# Substitutions in a Minibinder Against a Pyrophosphokinase

The target is 2-amino-4-hydroxy-6-hydroxymethyldihydropteridine pyrophosphokinase from Candidatus Abyssubacteria.

Target sequence: MRLCGSRNNKKQPGKVTTAYLGLGSNLGDREANINWALVELVRTAGCSLIKVSSLYETKPVGITEQPDFYNVAVAIQTDLAPKELLRRLKEVERKVGREKTFKWGPRVIDIDILLYDEMSVTEDNLEIPHPEMQHRAFVLAPLSEIAPSAKHSATGRTVRQMSEEIGSEGVSKLSR

Starting binder, the first parent sequence: DEEDEEEEKQIEELAEMLKEFAKTKNHEDFIELLKELLSFYKKAGEGAPSKIRQLLKVFYFMYKRMKKRQ

Here is the predicted structure of the unmutated complex.
Amino acid sequence: MRLCGSRNNKKQPGKVTTAYLGLGSNLGDREANINWALVELVRTAGCSLIKVSSLYETKPVGITEQPDFYNVAVAIQTDLAPKELLRRLKEVERKVGREKTFKWGPRVIDIDILLYDEMSVTEDNLEIPHPEMQHRAFVLAPLSEIAPSAKHSATGRTVRQMSEEIGSEGVSKLSR
Amino acid sequence: DEEDEEEEKQIEELAEMLKEFAKTKNHEDFIELLKELLSFYKKAGEGAPSKIRQLLKVFYFMYKRMKKRQ
Repeated sequence: MRLCGSRNNKKQPGKVTTAYLGLGSNLGDREANINWALVELVRTAGCSLIKVSSLYETKPVGITEQPDFYNVAVAIQTDLAPKELLRRLKEVERKVGREKTFKWGPRVIDIDILLYDEMSVTEDNLEIPHPEMQHRAFVLAPLSEIAPSAKHSATGRTVRQMSEEIGSEGVSKLSR
Repeated sequence: DEEDEEEEKQIEELAEMLKEFAKTKNHEDFIELLKELLSFYKKAGEGAPSKIRQLLKVFYFMYKRMKKRQ
């Protein structure tokens, strides 16, 4: 018997799961980087793009010469397990901006797995729900736009609840 | 098979057009991309592959940003 049955919090074979991603860029043409990443995400086997939030801009805290971040939240459907999804997303990060930067230059896009259905995952280089998401307005604001009812598996709180708790200071929606 | 390979080639061509538009944001490039997308969609008909529909969502995301700037 190849499978002895389902396991709690394990993905069953053939099941399509909803995952939520955060994309951010503060280097170069930030909007172009995000657009490019979205194209590469669509080209990723095992991932289907379902929804993209508006574009958000996050102002840095304090005095800095760093550009503001552009951020979006993305909903995908995927049949990839969390670790394989991460590997594929790291490939997307590497592809974006390669024509414009040195091979060893700074990464121009960050892609984070925020939620993977209501699962909890803790591994050396992967933690889901993302450990900082509940404290980051630049994550919660765009995510609440597209998935207000999605739940943080560790706390049971919805994205809307977390977003309302921390507010949106320093975060502006650009596409309203 | 041969139809699957042609479809993948068409998807890659559309993706490259979207990538180029993402870099330039030129209005003439936007119009050309729109014409190509409409031609591609009409050619595919109601059976448009899932990847084409997803690329159209990315195009719409880009288009909303262009429309707002005007």

All structures and binding effects here are computed rather than measured.

## Mutant 1

Q: Does Lys57Ile with Arg65Asn improve or worsen predicted binding?

A: Neither; it looks neutral, and the parent sequence stays. Ile57 trades a backbone hydrogen bond to target Ile50 for packing against target Leu49 and Ile50. Asn65 still meets target Leu55 but loses arginine's contacts with target Glu31 and Leu174, and salt bridges to target Arg43 and Asp29 disappear elsewhere. The new packing may offset these losses.

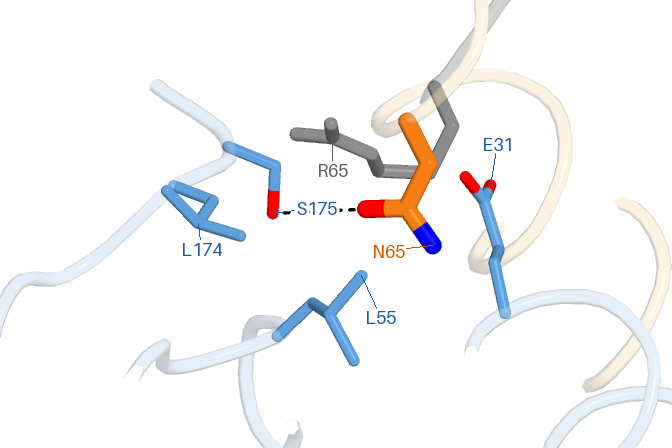
Arg65Asn (old side chain gray, new orange) beside target Glu31, Leu55 and Leu174 (blue). Each close-up shows one of several predicted models, with close polar atoms joined by dashes; the text follows the consensus of the predictions, so the two can differ.

## Mutant 2

Q: How does Lys51Tyr with Arg69Lys look for binding?

A: Poor; predicted binding deteriorates sharply, and the mutant cannot be placed reliably. Binder Lys51 lies against target Val42 and hydrogen-bonds to the target backbone at Val42 and Cys47, which a bulky ring may be unable to mimic. Binder Arg69 has no stable contact, making position 51 the likelier cause.

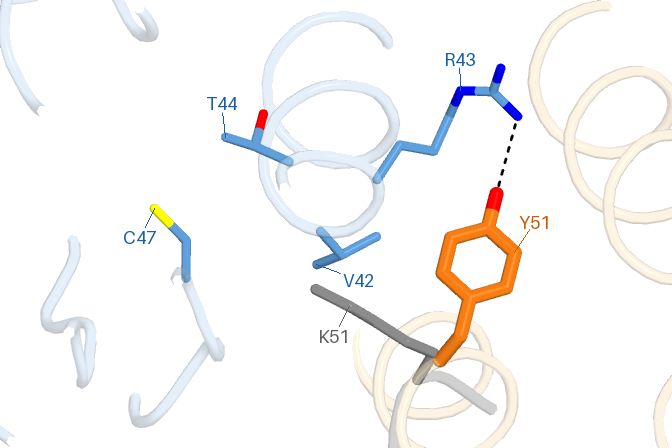
Lys51Tyr beside target Val42 and Cys47.

## Mutant 3

Q: Does Ala15Gln with Leu55Ile hurt binding?

A: Yes, predicted binding suffers badly, with no trustworthy bound structure. In the parent sequence, Ala15 rests against target Arg43 and Leu55 against target Val42. Glutamine's length or isoleucine's branching might spoil the fit, but their effects cannot be separated.

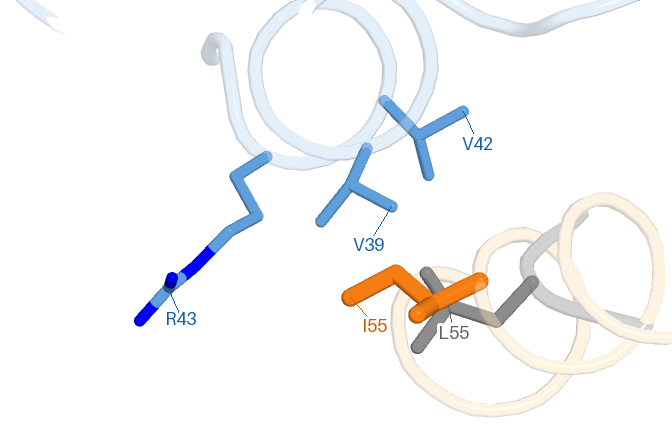
Leu55Ile near target Val39, Val42 and Arg43.

## Mutant 4

Q: What effect does Glu16Asn with Leu18Lys have on affinity?

A: Computed affinity falls steeply, and the binder's placement becomes uncertain. Asn16 lacks the charge for glutamate's salt bridge to target Arg43, while Lys18 puts a charge where leucine meets the nonpolar target Val39. Either could be responsible.

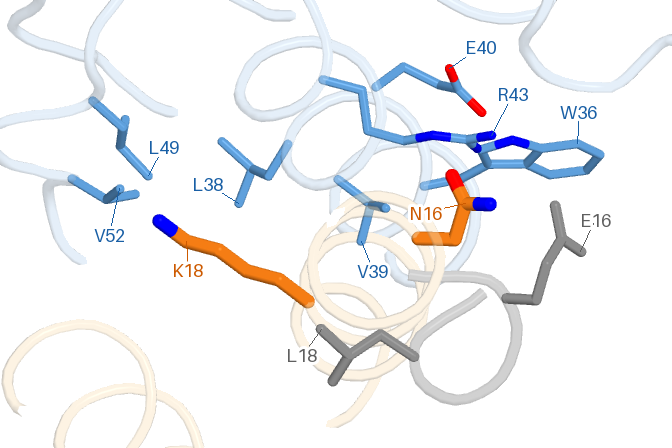
Glu16Asn and Leu18Lys, overlaid on the parent's pose, near target Val39 and Arg43.

## Mutant 5

Q: Is Lys19Leu worth synthesizing for tighter binding?

A: Likely so; predicted binding improves, and this becomes the parent sequence. Lys19, in the binder's first helix, lies against target Trp36. Leucine keeps that contact and adds target Val39, so a nonpolar side chain seems to suit this hydrophobic patch.

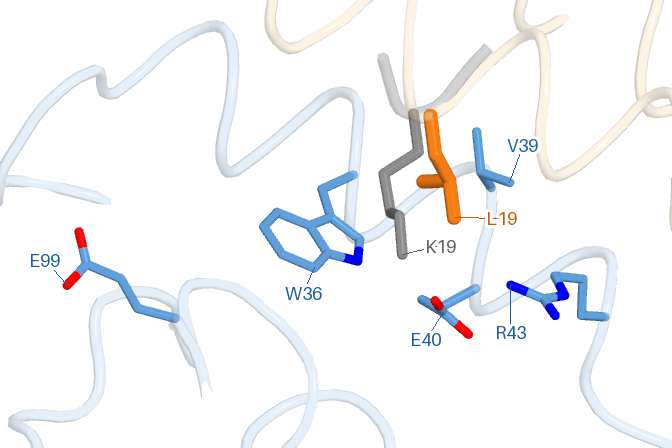
Lys19Leu beside target Trp36 and Val39.

## Mutant 6

Q: Does Ala48Val with Lys68Ala outperform the parent sequence?

A: Yes, it is predicted to bind better, and both substitutions carry forward. Binder loop position 48 makes no lasting contact before or after. Ala68 gives up lysine's hydrogen bond to the backbone of target Leu174 and only grazes target Ser175. These contacts do not explain the gain.

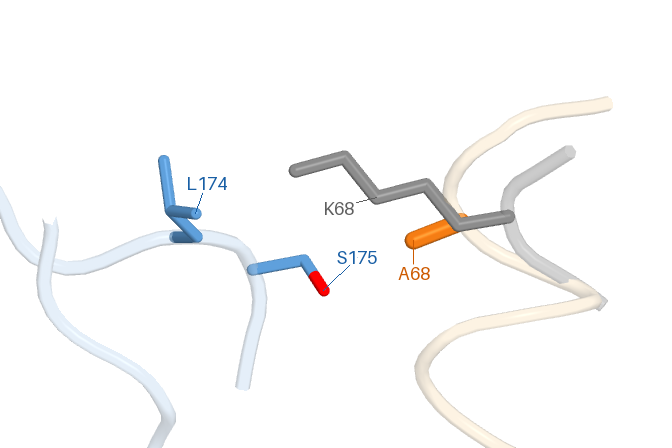
Lys68Ala near target Leu174 and Ser175.

## Mutant 7

Q: Does Phe61Ser with Lys64Gln improve or worsen binding?

A: It greatly worsens predicted binding. Phe61, in the binder's third helix, nestles among target Ile34, Leu38, Val52, Leu55 and Val72, whereas small, polar serine holds none of them. Gln64 only brushes target Arg176, losing lysine's backbone hydrogen bond. Hydrogen bonds gained elsewhere, to target Ile50 and Asn35, do not compensate. The vacated hydrophobic patch is the likeliest cause, though neither substitution is tested alone.

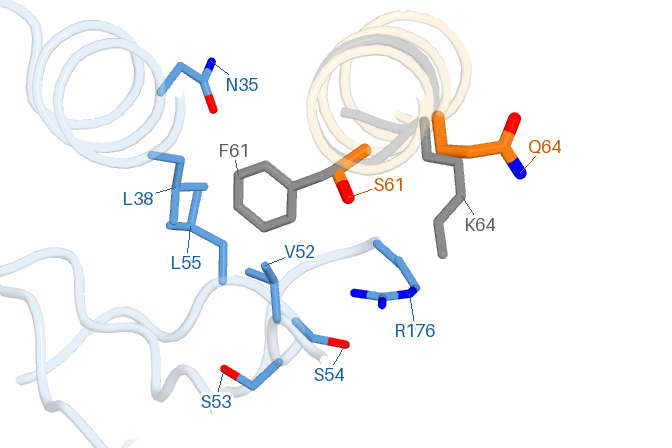
Phe61Ser and Lys64Gln near target Leu38, Val52, Leu55 and Arg176.

## Mutant 8

Q: How does Lys57Arg with Arg65Lys look for binding?

A: Poor; modelled binding deteriorates. Arg57 adds hydrogen bonds to the target backbone at Leu49 and Ile50, but Lys65 loses the salt bridge to target Glu31 and the contact with target Leu174. Conserving charge does not guarantee the same interactions.

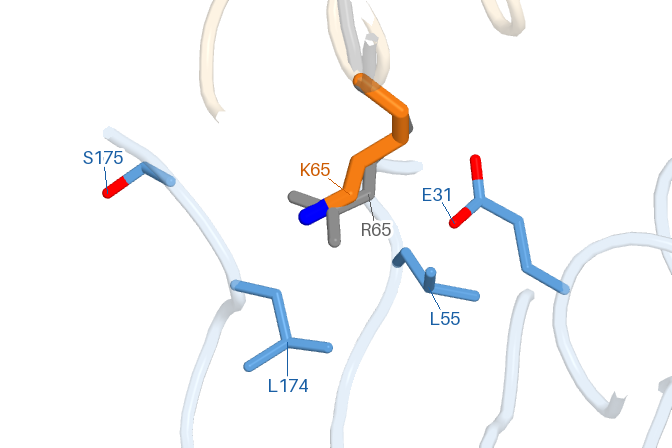
Arg65Lys beside target Glu31, Leu55 and Leu174.

## Mutant 9

Q: Does Leu55Lys hurt binding?

A: Yes, predicted binding drops severely, and no dependable complex emerges. Binder Leu55 sits against Val42 on a target helix. Lysine probably pays a heavy price for bringing a charge onto that nonpolar surface.

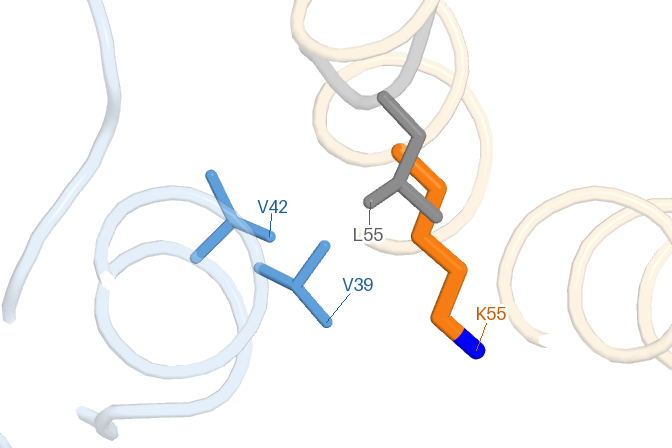
Leu55Lys near target Val39 and Val42.

## Mutant 10

Q: How does Leu55Gln affect affinity?

A: Expected affinity decreases greatly, again without a credible bound arrangement. Glutamine is polar but uncharged, so charge alone cannot explain this position's sensitivity. The contact with target Val42 appears to need leucine's hydrophobicity, and perhaps its shape.

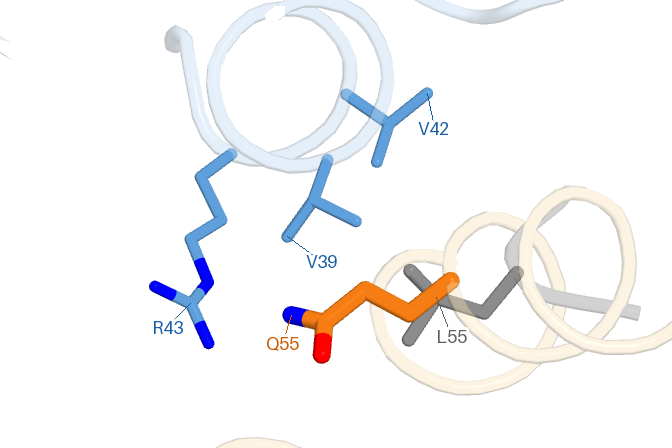
Leu55Gln near target Val39, Val42 and Arg43.

## Mutant 11

Q: Is Lys25Leu with Lys51Phe worth making for tighter binding?

A: No, it is predicted to bind far worse, and its position is unresolved. Leu25, in a binder loop, cannot form lysine's salt bridge to target Asp29. Phe51 has no side-chain donor for the target backbone at Val42 and Cys47. The echo of Mutant 2 casts suspicion on aromatic rings at position 51, without isolating their effect.

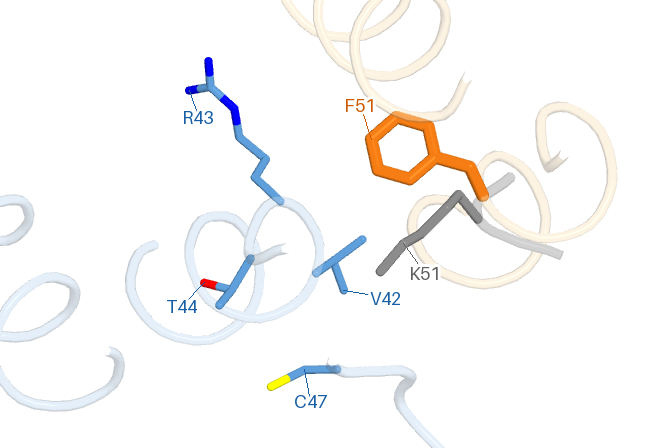
Lys51Phe beside target Val42 and Cys47.

## Mutant 12

Q: Does Glu12Met with Leu18Lys outperform the parent sequence?

A: No, it falls far short in predicted binding and finds no convincing placement. Met12 cannot replace glutamate's salt bridge to target Arg43, and Lys18 removes the leucine against target Val39. Leu18Lys is shared with Mutant 4, making it a suspect, although both mutants also sacrifice a salt bridge.

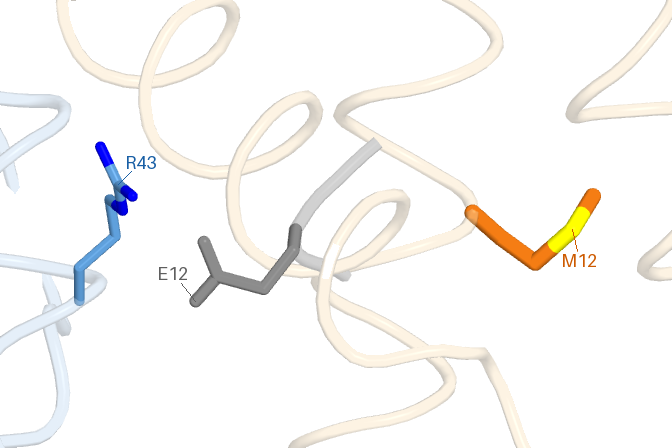
Glu12Met, overlaid on the parent's pose, beside target Arg43.

## Mutant 13

Q: Does Lys51Arg with Arg69Asn improve or worsen binding?

A: It worsens computed binding. Arg51 keeps the backbone hydrogen bonds to target Val42 and Cys47 but loses lysine's packing against that valine. Arg69 forms a salt bridge with target Glu31 in the current parent sequence, whereas Asn69 hardly reaches it. Either loss might contribute.

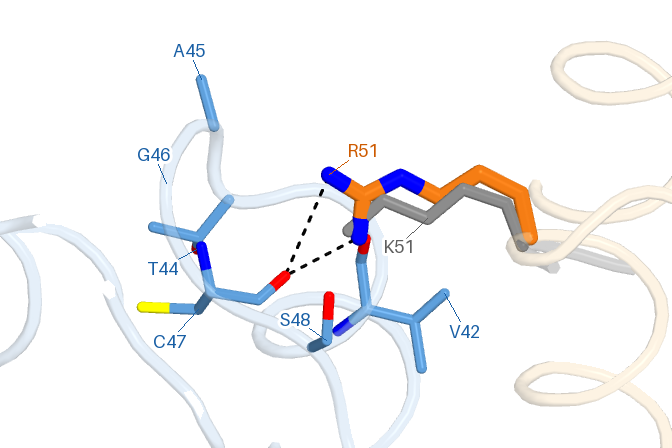
Lys51Arg beside target Val42, Cys47 and Ser48.

## Mutant 14

Q: How does Leu19Ile with Arg65Leu look for binding?

A: Promising: predicted binding improves, and this becomes the parent sequence. Ile19 retains the contacts with target Trp36 and Val39. Leu65 stays against target Glu31 and Leu55, giving up the salt bridge and the contact with target Leu174. Meanwhile, binder Phe61 gains target Asn35 and Ser54. Closer seating of that ring may explain the improvement, but neither substitution can claim it alone.

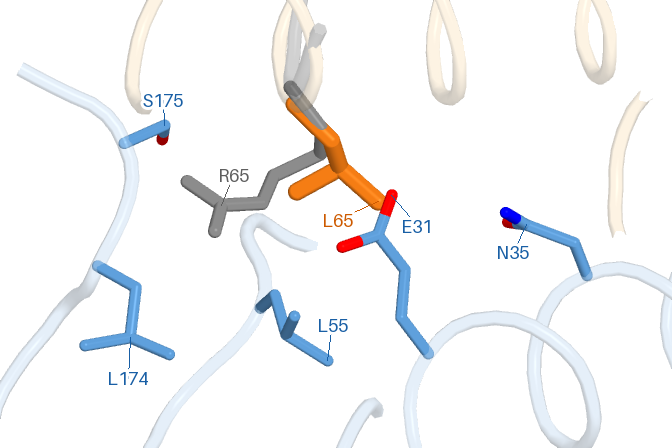
Arg65Leu near target Glu31, Asn35 and Leu55.

## Mutant 15

Q: Does Ile19Gly hurt binding?

A: Yes, modelled binding is far weaker. Glycine loses target Trp36 and scarcely meets target Val39, while binder Phe61 loses target Asn35 and Ser54. Removing the side chain probably uncovers the hydrophobic patch and may also loosen the binder's first helix.

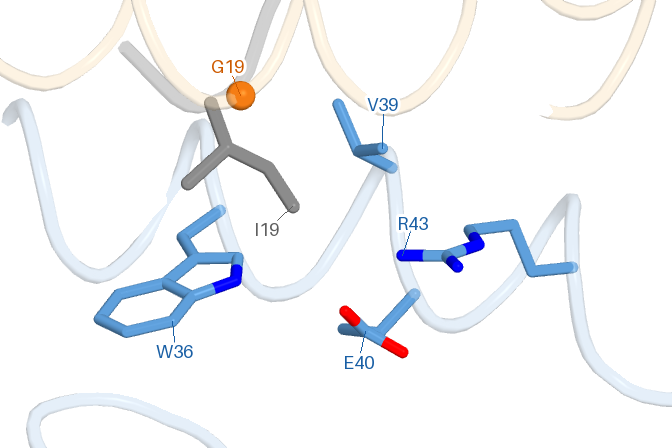
Ile19Gly beside target Trp36 and Val39.

## Mutant 16

Q: What effect does Glu36Thr with Arg69Ser have on affinity?

A: No discernible effect is predicted, so the parent sequence stays. Position 36, in the binder's second helix, has no persistent target contact either way. Ser69 loses the salt bridge to target Glu31, suggesting that this pairing contributes little.

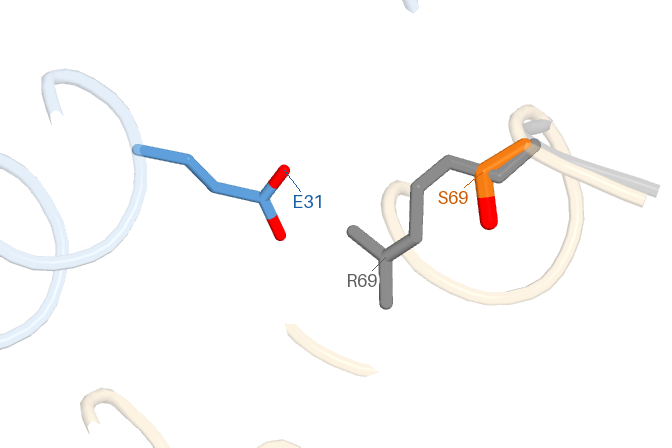
Arg69Ser near target Glu31.

## Mutant 17

Q: Is Gly47Pro with Met62Val worth synthesizing for tighter binding?

A: No, it is expected to bind worse. Neither residue at binder loop position 47 steadily engages the target, and Val62 meets target Asn35 as methionine does. Binder Lys57 loses target Ile50, while binder Ala22 gains target Asn35. These shifts offer no clear explanation; a stiffer loop or valine's lower helix propensity might matter.

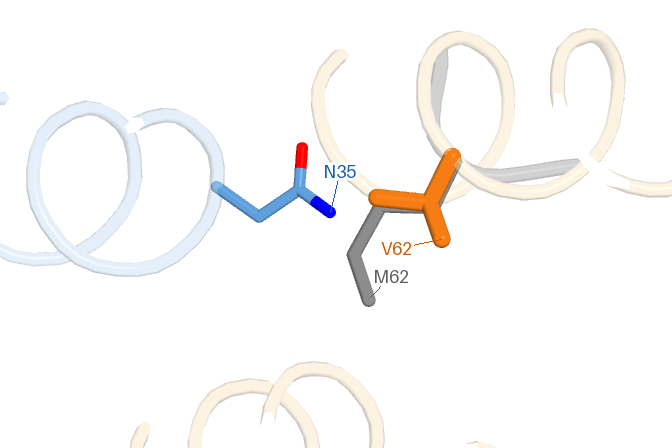
Met62Val beside target Asn35.

## What the target wants

The best design is Mutant 14, predicted to bind far better than the start. Relative to that sequence, it carries Lys19Ile, Ala48Val, Arg65Leu and Lys68Ala.

Final binder: DEEDEEEEKQIEELAEMLIEFAKTKNHEDFIELLKELLSFYKKAGEGVPSKIRQLLKVFYFMYKLMKARQ

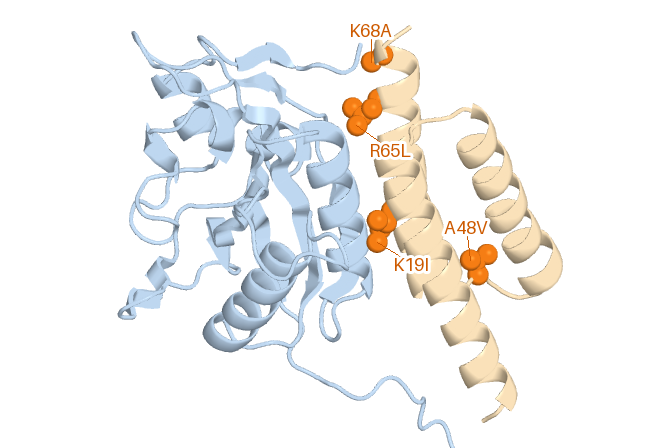
The final complex, with the target pale blue, the binder pale orange and side chains that differ from the start as orange spheres.

The predictions favor a hydrophobic face built from the binder's first and third helices. It includes Phe61 in the patch around target Leu38 and Val52, Leu55 against target Val42, Leu18 against target Val39, and isoleucine or leucine at position 19 over target Trp36 and Val39. Leucine is also accommodated at binder position 65, and individual salt bridges to target Glu31 appear dispensable.

Around that face, the predictions favor keeping binder Lys51 for its hydrogen bonds to the target backbone, and binder Glu12 and Glu16 opposite target Arg43, although this evidence comes from paired substitutions. They most clearly disfavor polar or charged side chains at binder position 55 and glycine at 19. With less certainty, they also disfavor lysine at 18, aromatic rings at 51 and a small polar residue at 61.